# A nanobody against the S23 ribosomal protein

Our target is the S23 ribosomal protein from Prevotellaceae. The site we care about is helical, with hydrophobic side chains lying among acidic and basic ones.

Here is the target sequence: MNSMKAPIFSFEKLKVWQKARSFHREVFRLTTSFPYEQNYALIPQIRRAALSVPSNISEGAGRLGSKEFVHFISIAYGSLMETMNQLILADDMGYVPEEMMVKLRLDVAEIARMLTALKKKVECGANKGDLMDF

And here is the nanobody we start from: EVQLVESGGGLVQPGRSLTLSCAASGFISERIIAGWYRQAPGKQRELVAAILSKAKVYADSVKGRFTISRDNAKNSIYLQMNSLRPEDTALYYCARLDPEGIYDFKLYWGQGTQVTVSS

The predicted pose of the binder on its target:
Amino acid sequence: MNSMKAPIFSFEKLKVWQKARSFHREVFRLTTSFPYEQNYALIPQIRRAALSVPSNISEGAGRLGSKEFVHFISIAYGSLMETMNQLILADDMGYVPEEMMVKLRLDVAEIARMLTALKKKVECGANKGDLMDF
Amino acid sequence: EVQLVESGGGLVQPGRSLTLSCAASGFISERIIAGWYRQAPGKQRELVAAILSKAKVYADSVKGRFTISRDNAKNSIYLQMNSLRPEDTALYYCARLDPEGIYDFKLYWGQGTQVTVSS
Repeated sequence: MNSMKAPIFSFEKLKVWQKARSFHREVFRLTTSFPYEQNYALIPQIRRAALSVPSNISEGAGRLGSKEFVHFISIAYGSLMETMNQLILADDMGYVPEEMMVKLRLDVAEIARMLTALKKKVECGANKGDLMDF
Repeated sequence: EVQLVESGGGLVQPGRSLTLSCAASGFISERIIAGWYRQAPGKQRELVAAILSKAKVYADSVKGRFTISRDNAKNSIYLQMNSLRPEDTALYYCARLDPEGIYDFKLYWGQGTQVTVSS
């Protein structure tokens, strides 16, 4: 019945959040192909780390102060590195197709650069309107 | 430092072909991820194709039409683009992911070469 758009929260406009959302989707889909015995080990760990990347970006964007935003951007960066580490370990076990590993490494590098740029911009006192390109 | 120089872009009619070239300063080895990205006006930069050793990955929109290759002797990466469509119109960037330091990923970009597909 009603076709009105849902509200767009400010974090949804961040390019890095959009990229992190897509990255999480890729990681989730990849891990569905992992061996069943990893359901209680590697799979939940990778999925939690990947989920934490966009989650911390959105939480930081919802905070009132720039110091808090910078703090959550740093946590997101750490979660991104944790995810990359776990993907490398999964690749060592033969769980990740070579082509997917190439794409995943490029995606991680891009998001890492975007998080670093966003952090620097926020530290320099940018208002939220100036962050839309990040 | 690392320089990437793209060439081969231009204006072509739909259905035609182009070959993009990327010359890199420094050696492009089998251990280096290299690739092609593109950015159309008003859109985010997207991966088109990448190569590491023998492994190649393509965006779904270009699978079967584009082919990435590497020539280590010429220190170059190529993108063969066949059956070009207007939707392929974009600025095409060569990219290289370099393992520098333990704290940073270094993703290097060229200046880009414009590909325009129109009647």

Residues are numbered sequentially along each chain, with no antibody numbering scheme. Every structure and binding effect I describe is computed, and none is measured at the bench. We compare each candidate with the parent sequence, meaning the best design up to that point.

## CDR3 beside target Arg113

We begin with Lys106 to Arg in the binder's CDR3, where the lysine has no lasting contact with the target. In the prediction, this substitution appears to improve binding, so we carry it forward. The arginine only grazes target Arg113, and binder Gln44 loses its hydrogen bond to target Gln18. The contacts don't explain the gain.

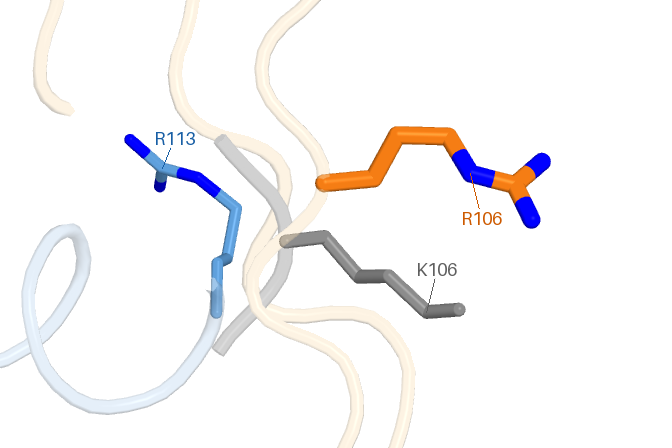
Binder Lys106 to Arg beside target Arg113, with the old side chain in gray, the new one in orange and the target in blue. The close-ups each come from a single predicted structure, whose polar contacts are dashed; a bond that most other predictions lack is treated as absent in the text.

## CDR2 and CDR3 along the target helix

Now take Ala50 to Tyr and Leu52 to Phe, both in CDR2. Ala50 brushes target Val102 and Leu106, while Leu52 rests against Val102. Honestly, this mutant looks like a big step backward in predicted binding. No reliable bound arrangement emerges, perhaps because the rings crowd the helix, though we can't single out either substitution.

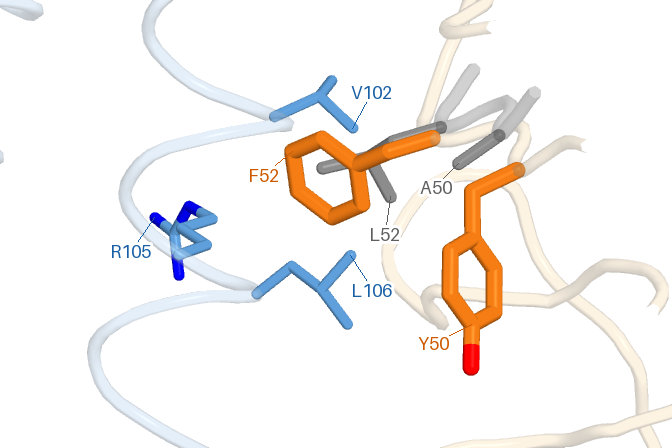
Ala50 to Tyr and Leu52 to Phe, with target Val102, Arg105 and Leu106.

The next candidate pairs Ala55 to Phe in CDR2 with Phe105 to Tyr in CDR3. Ala55 lies against target Glu98. Phe105 sits among target Met81, Ala109, Ala112 and Arg113, with a backbone hydrogen bond to that arginine. The computed verdict: strongly unfavorable. The binder cannot be placed with confidence. Burying a hydroxyl at 105 may be costly, or a ring at 55 may be too bulky.

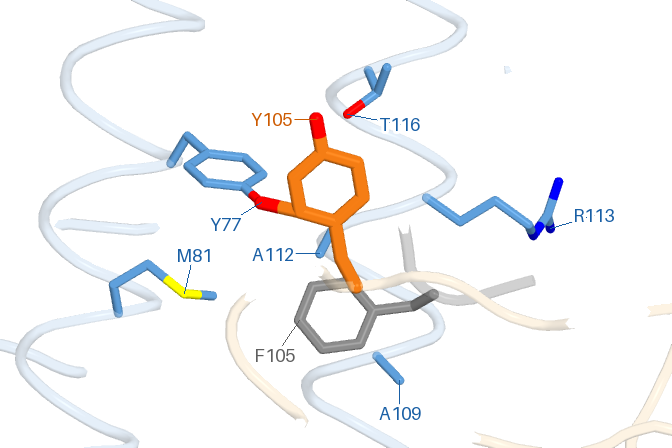
Phe105 to Tyr among target Met81, Ala109, Ala112 and Arg113.

What about Phe105 to Leu alone, among those same neighbors? This variant is predicted to leave the binder less able to bind the target. Leucine still reaches target Met81 and Ala112, but gives up Ala109 and Arg113, hydrogen bond included. Elsewhere, binder Val57 comes off target Val102, and binder Leu107 off Arg113. Being hydrophobic is apparently not enough here, and the broad phenyl ring probably fills the space better.

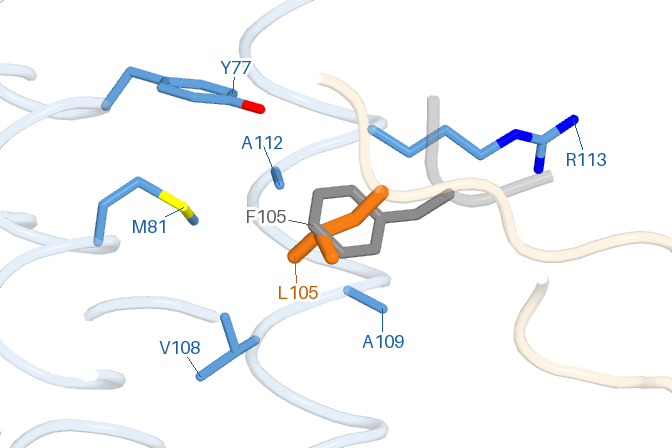
Phe105 to Leu, with target Met81, Ala109, Ala112 and Arg113.

Next door in CDR3 come Arg106 to Leu and Leu107 to Ile. Arg106 skims target Arg113, and Leu107 leans on it. Relative to the parent sequence, this candidate is expected to bind far worse. We get no trustworthy complex to inspect. Isoleucine branches closer to the backbone than leucine and could distort the loop, but losing the arginine could matter too.

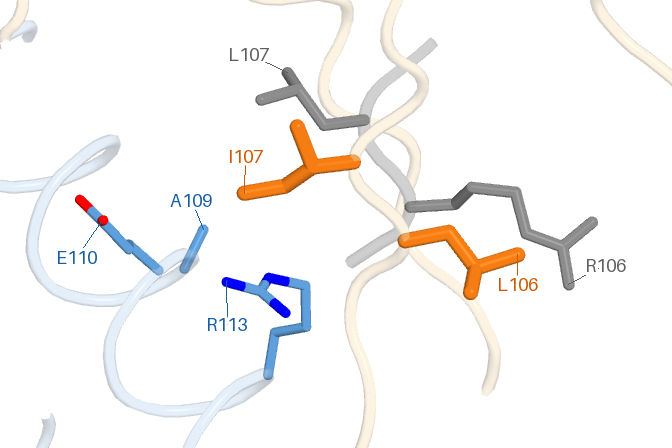
Arg106 to Leu and Leu107 to Ile, near target Ala109, Glu110 and Arg113.

Back in CDR2, we have Leu52 to Arg with Val57 to Tyr. Both old residues touch target Val102, and Val57 also meets Glu99. By computation, the pair appears to improve binding greatly, and both join the parent sequence.

Arg52 keeps the Val102 contact, although its charge lies close to the like charge of target Arg105. Tyr57 spreads over target Glu99, Met100 and Lys103. In the binder's framework, Gln44 regains its hydrogen bond to target Gln18, while Arg45 makes a backbone hydrogen bond to target Lys19 and a salt bridge to target Glu110. The larger ring may help seat the whole binder, but the credit belongs to the pair.

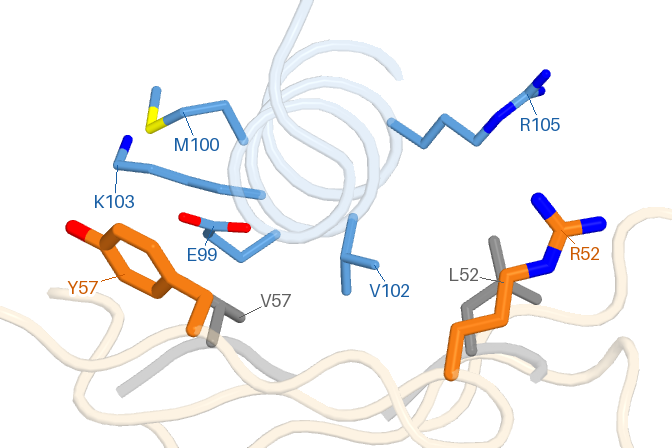
Leu52 to Arg and Val57 to Tyr, with target Glu99, Met100, Val102, Lys103 and Arg105.

## The surface from target Glu99 to Ala109

Consider Tyr57 to Trp with Leu97 to Asp. Tyr57 has the contacts we just saw, and Leu97, in CDR3, lies against target Arg105, Leu106 and Ala109. Frankly, the modelled mutant looks like a major setback.

Trp57 touches target Glu99, Val102 and Lys103, Asp97 forms a salt bridge with target Arg113, and binder Arg52 now leans on Arg105. But the framework bonds we just gained are gone. I suspect the new salt bridge cannot repay the loss of leucine's packing, though the tryptophan may share the blame.

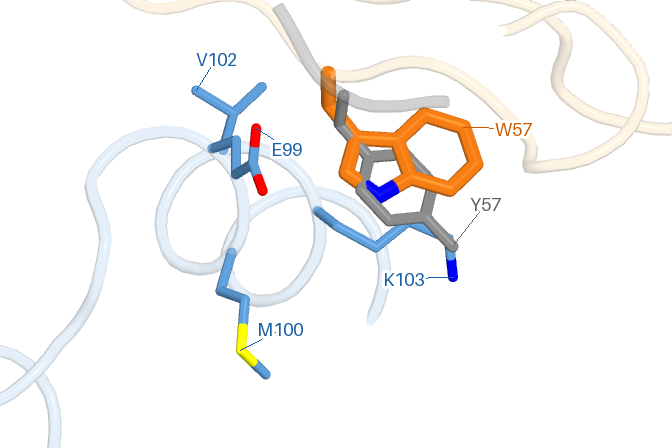
Tyr57 to Trp against target Glu99, Met100, Val102 and Lys103.

In CDR1 we have Gly35 to Asp, where the glycine makes no consistent target contact. The predicted effect on binding: very unfavorable. No dependable binding geometry is found. Glycine has no side chain, so there may be no room for aspartate, or no way to satisfy its charge near the hydrophobic target Leu106.

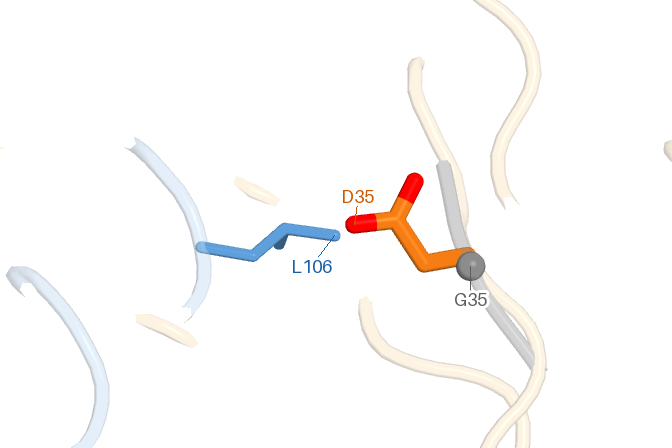
Gly35 to Asp, overlaid on the parent's pose, near target Leu106.

Now for Lys56 to Ala with Leu97 to Ile. Lys56, in CDR2, only just reaches target Glu99, and Leu97 covers target Arg105, Leu106 and Ala109. This variant is expected to leave the binder with a weaker hold. Ala56 still grazes Glu99, but Ile97 misses Arg105, and binder Leu107 slips off Ala109. That suggests shape matters at 97, although we haven't isolated it.

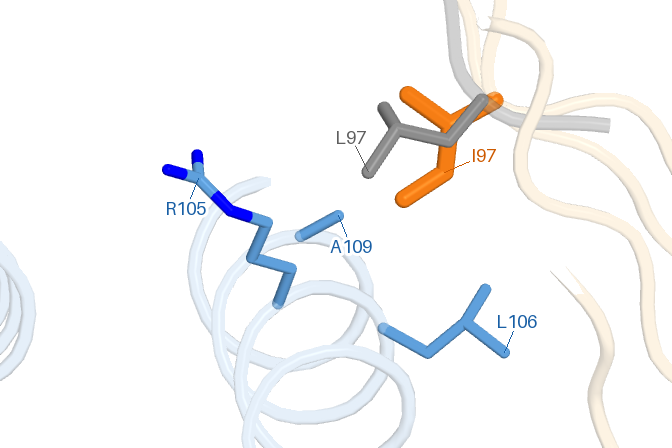
Leu97 to Ile, with target Arg105, Leu106 and Ala109.

Another candidate combines Lys56 to Gln, at that light Glu99 contact, with Tyr57 to Gln, where the ring covers target Glu99, Met100 and Lys103. Compared with the parent sequence, it is predicted to bind much worse. Its position on the target is too uncertain for us to read contacts. A flexible amide is plausibly a poor replacement for the ring, though position 56 may contribute.

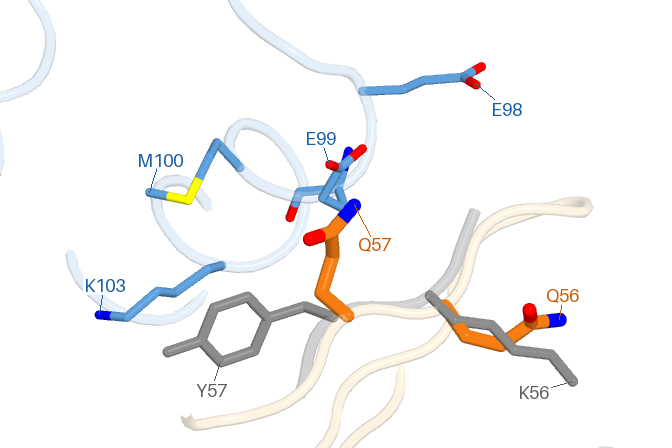
Lys56 to Gln and Tyr57 to Gln, overlaid on the parent's pose, with target Glu98, Glu99, Met100 and Lys103.

## Around target Glu110 and Glu98

Take Ile51 to Ala with Leu107 to Tyr. Ile51, in CDR2, makes glancing contact with target Val102. Leu107 rests on target Ala109, Glu110 and Arg113, with a backbone hydrogen bond to Arg113. In the calculation, these substitutions appear to impair binding severely.

Ala51 still skims Val102. Tyr107 keeps leucine's neighbors and adds target Leu106, but lacks the hydrogen bond. The ring may displace the backbone, or trimming Ile51 may loosen the nanobody's own core.

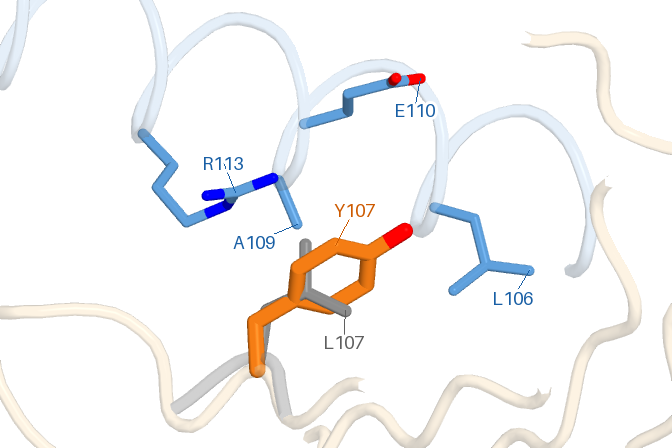
Leu107 to Tyr, with target Leu106, Ala109, Glu110 and Arg113.

Then comes Tyr57 to Ala with Leu107 to Gln. The tyrosine lies over target Glu99, Met100 and Lys103, and the leucine over Ala109, Glu110 and Arg113. To be honest, this mutant's prediction looks like a long step backward. It yields no convincing complex, possibly because nonpolar packing is reduced toward both ends of the site at once.

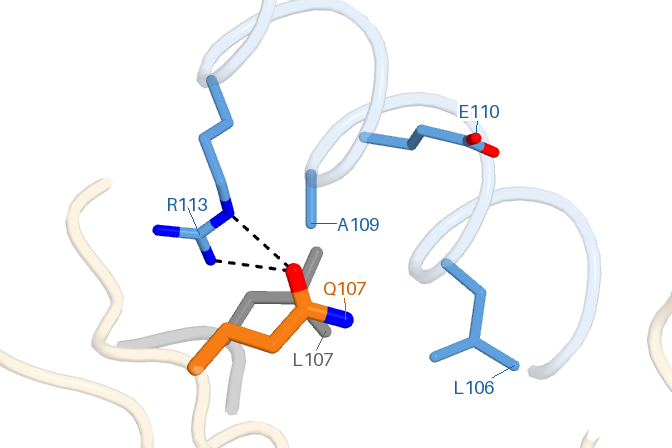
Leu107 to Gln beside target Leu106, Ala109, Glu110 and Arg113.

How about Ala55 to Lys with Leu97 to Asp? Ala55 touches target Glu98, and Leu97 meets target Arg105, Leu106 and Ala109. The computed result against this target: highly unfavorable. You might imagine lysine pairing with Glu98, but we have no reliable structure to check. Aspartate at 97 is again a suspect, since it puts a charge against a largely nonpolar surface.

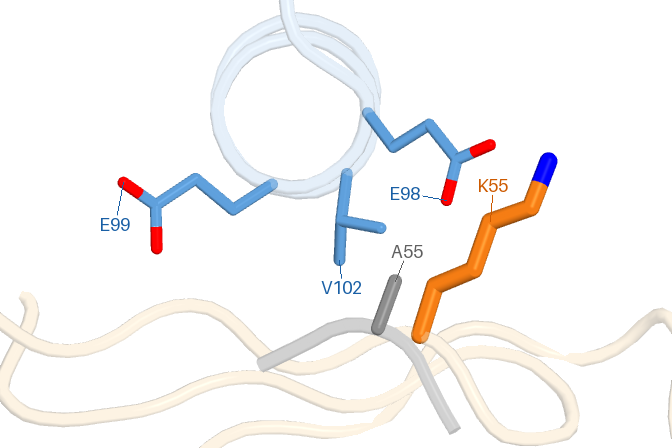
Ala55 to Lys, with target Glu98, Glu99 and Val102.

Within CDR3, we now have Phe105 to Tyr and Leu107 to Glu. Both old residues contact target Ala109 and Arg113, with Phe105 also reaching Met81 and Ala112, and Leu107 reaching Glu110. This variant is predicted to leave the binder far less able to bind.

Tyr105 hydrogen-bonds to target Arg105 and Glu107 forms a salt bridge with Arg113, but the old packing and backbone bonds disappear. Binder Arg52, Tyr57 and Leu97 also lose target Val102, Met100 and Arg105, respectively. The new polar links seem a poor trade for a close fit.

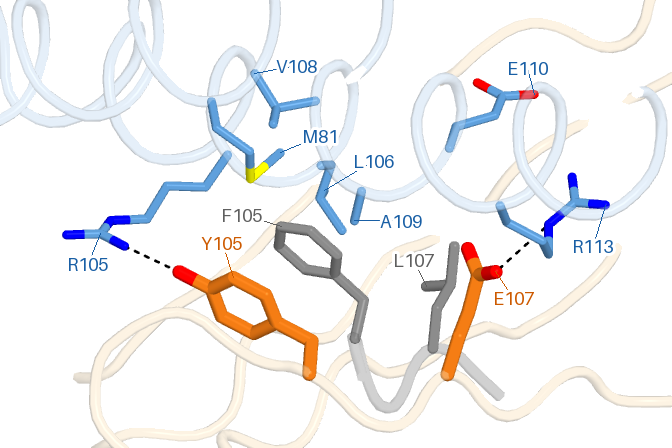
Phe105 to Tyr and Leu107 to Glu, with target Met81, Arg105, Ala109, Glu110 and Arg113.

Next is Ala55 to Ile, at the contact with target Glu98, together with Leu97 to Glu, over target Arg105, Leu106 and Ala109. Against the parent sequence, its modelled binding is much worse.

Ile55 extends across target Glu98, Glu99 and Val102, and binder Trp109 picks up target Glu110. Yet Glu97 finds no stable partner, and binder Leu107 stops packing against Arg113. Position 97 is the likelier cause, and it could be masking a benefit at 55.

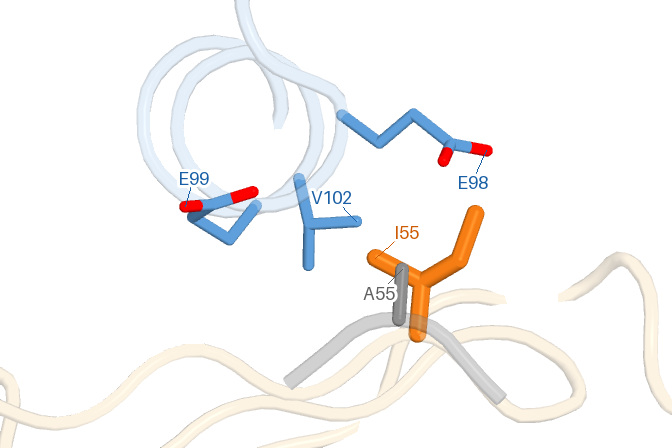
Ala55 to Ile against target Glu98, Glu99 and Val102.

Now consider Ala34 to Met with Ala55 to Val. Ala34, in CDR1, has no regular contact with the target, and Ala55 sits on target Glu98. As modelled, the pair appears to improve binding, and we keep both. Val55 reaches target Glu98, Glu99 and Val102, while Met34 still makes no steady contact. Wider packing at 55 is a reasonable explanation, though methionine could be helping from within the fold.

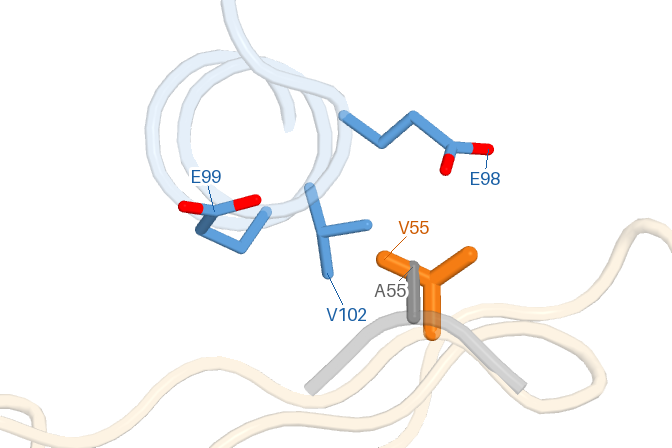
Ala55 to Val against target Glu98, Glu99 and Val102.

## The whole interface

That candidate ranks best overall, with a confidently modelled interface and predicted binding far better than at the start. It carries Ala34 to Met, Leu52 to Arg, Ala55 to Val, Val57 to Tyr and Lys106 to Arg.

Here is its sequence: EVQLVESGGGLVQPGRSLTLSCAASGFISERIIMGWYRQAPGKQRELVAAIRSKVKYYADSVKGRFTISRDNAKNSIYLQMNSLRPEDTALYYCARLDPEGIYDFRLYWGQGTQVTVSS

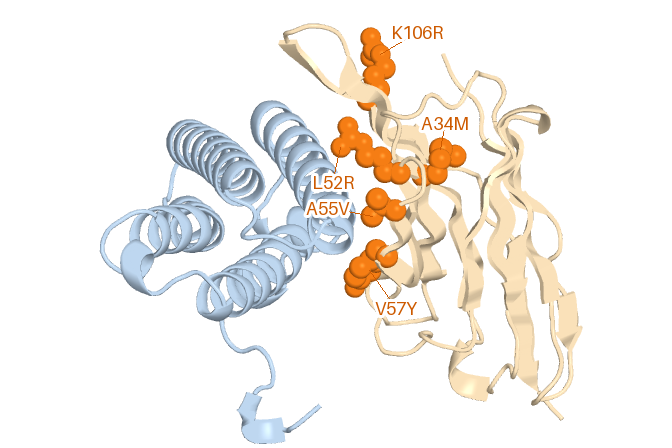
The final complex, with the target in pale blue, the binder in pale orange and the side chains that differ from the start as orange spheres.

So what does this target want? The predictions favor a hydrophobic center, with binder Ile33, Leu47 and Leu97 gathered around target Leu106, and binder Phe105 and Leu107 against target Ala109 and Arg113. In CDR2 they favor a small branched side chain at 55 and tyrosine at 57, alongside Arg52, covering the helix from target Glu98 to Lys103.

Polar contacts border that center. Binder Gln44 hydrogen-bonds to target Gln18 and the backbone of Lys15, binder Arg45 pairs with target Glu110, and binder Asp104 with target Arg113. Arginine is also preferred to lysine at binder position 106, for reasons we cannot see.

As for what to avoid, the clearest warnings are leucine at binder position 105 and aspartate at 35, each tested alone. Paired substitutions also argue against acids at 97, tyrosine at 105, rings at both 50 and 52, and replacing Tyr57 or Leu107. Charged as this site is, the predictions favor keeping well-fitted nonpolar side chains at its center over trading them for salt bridges.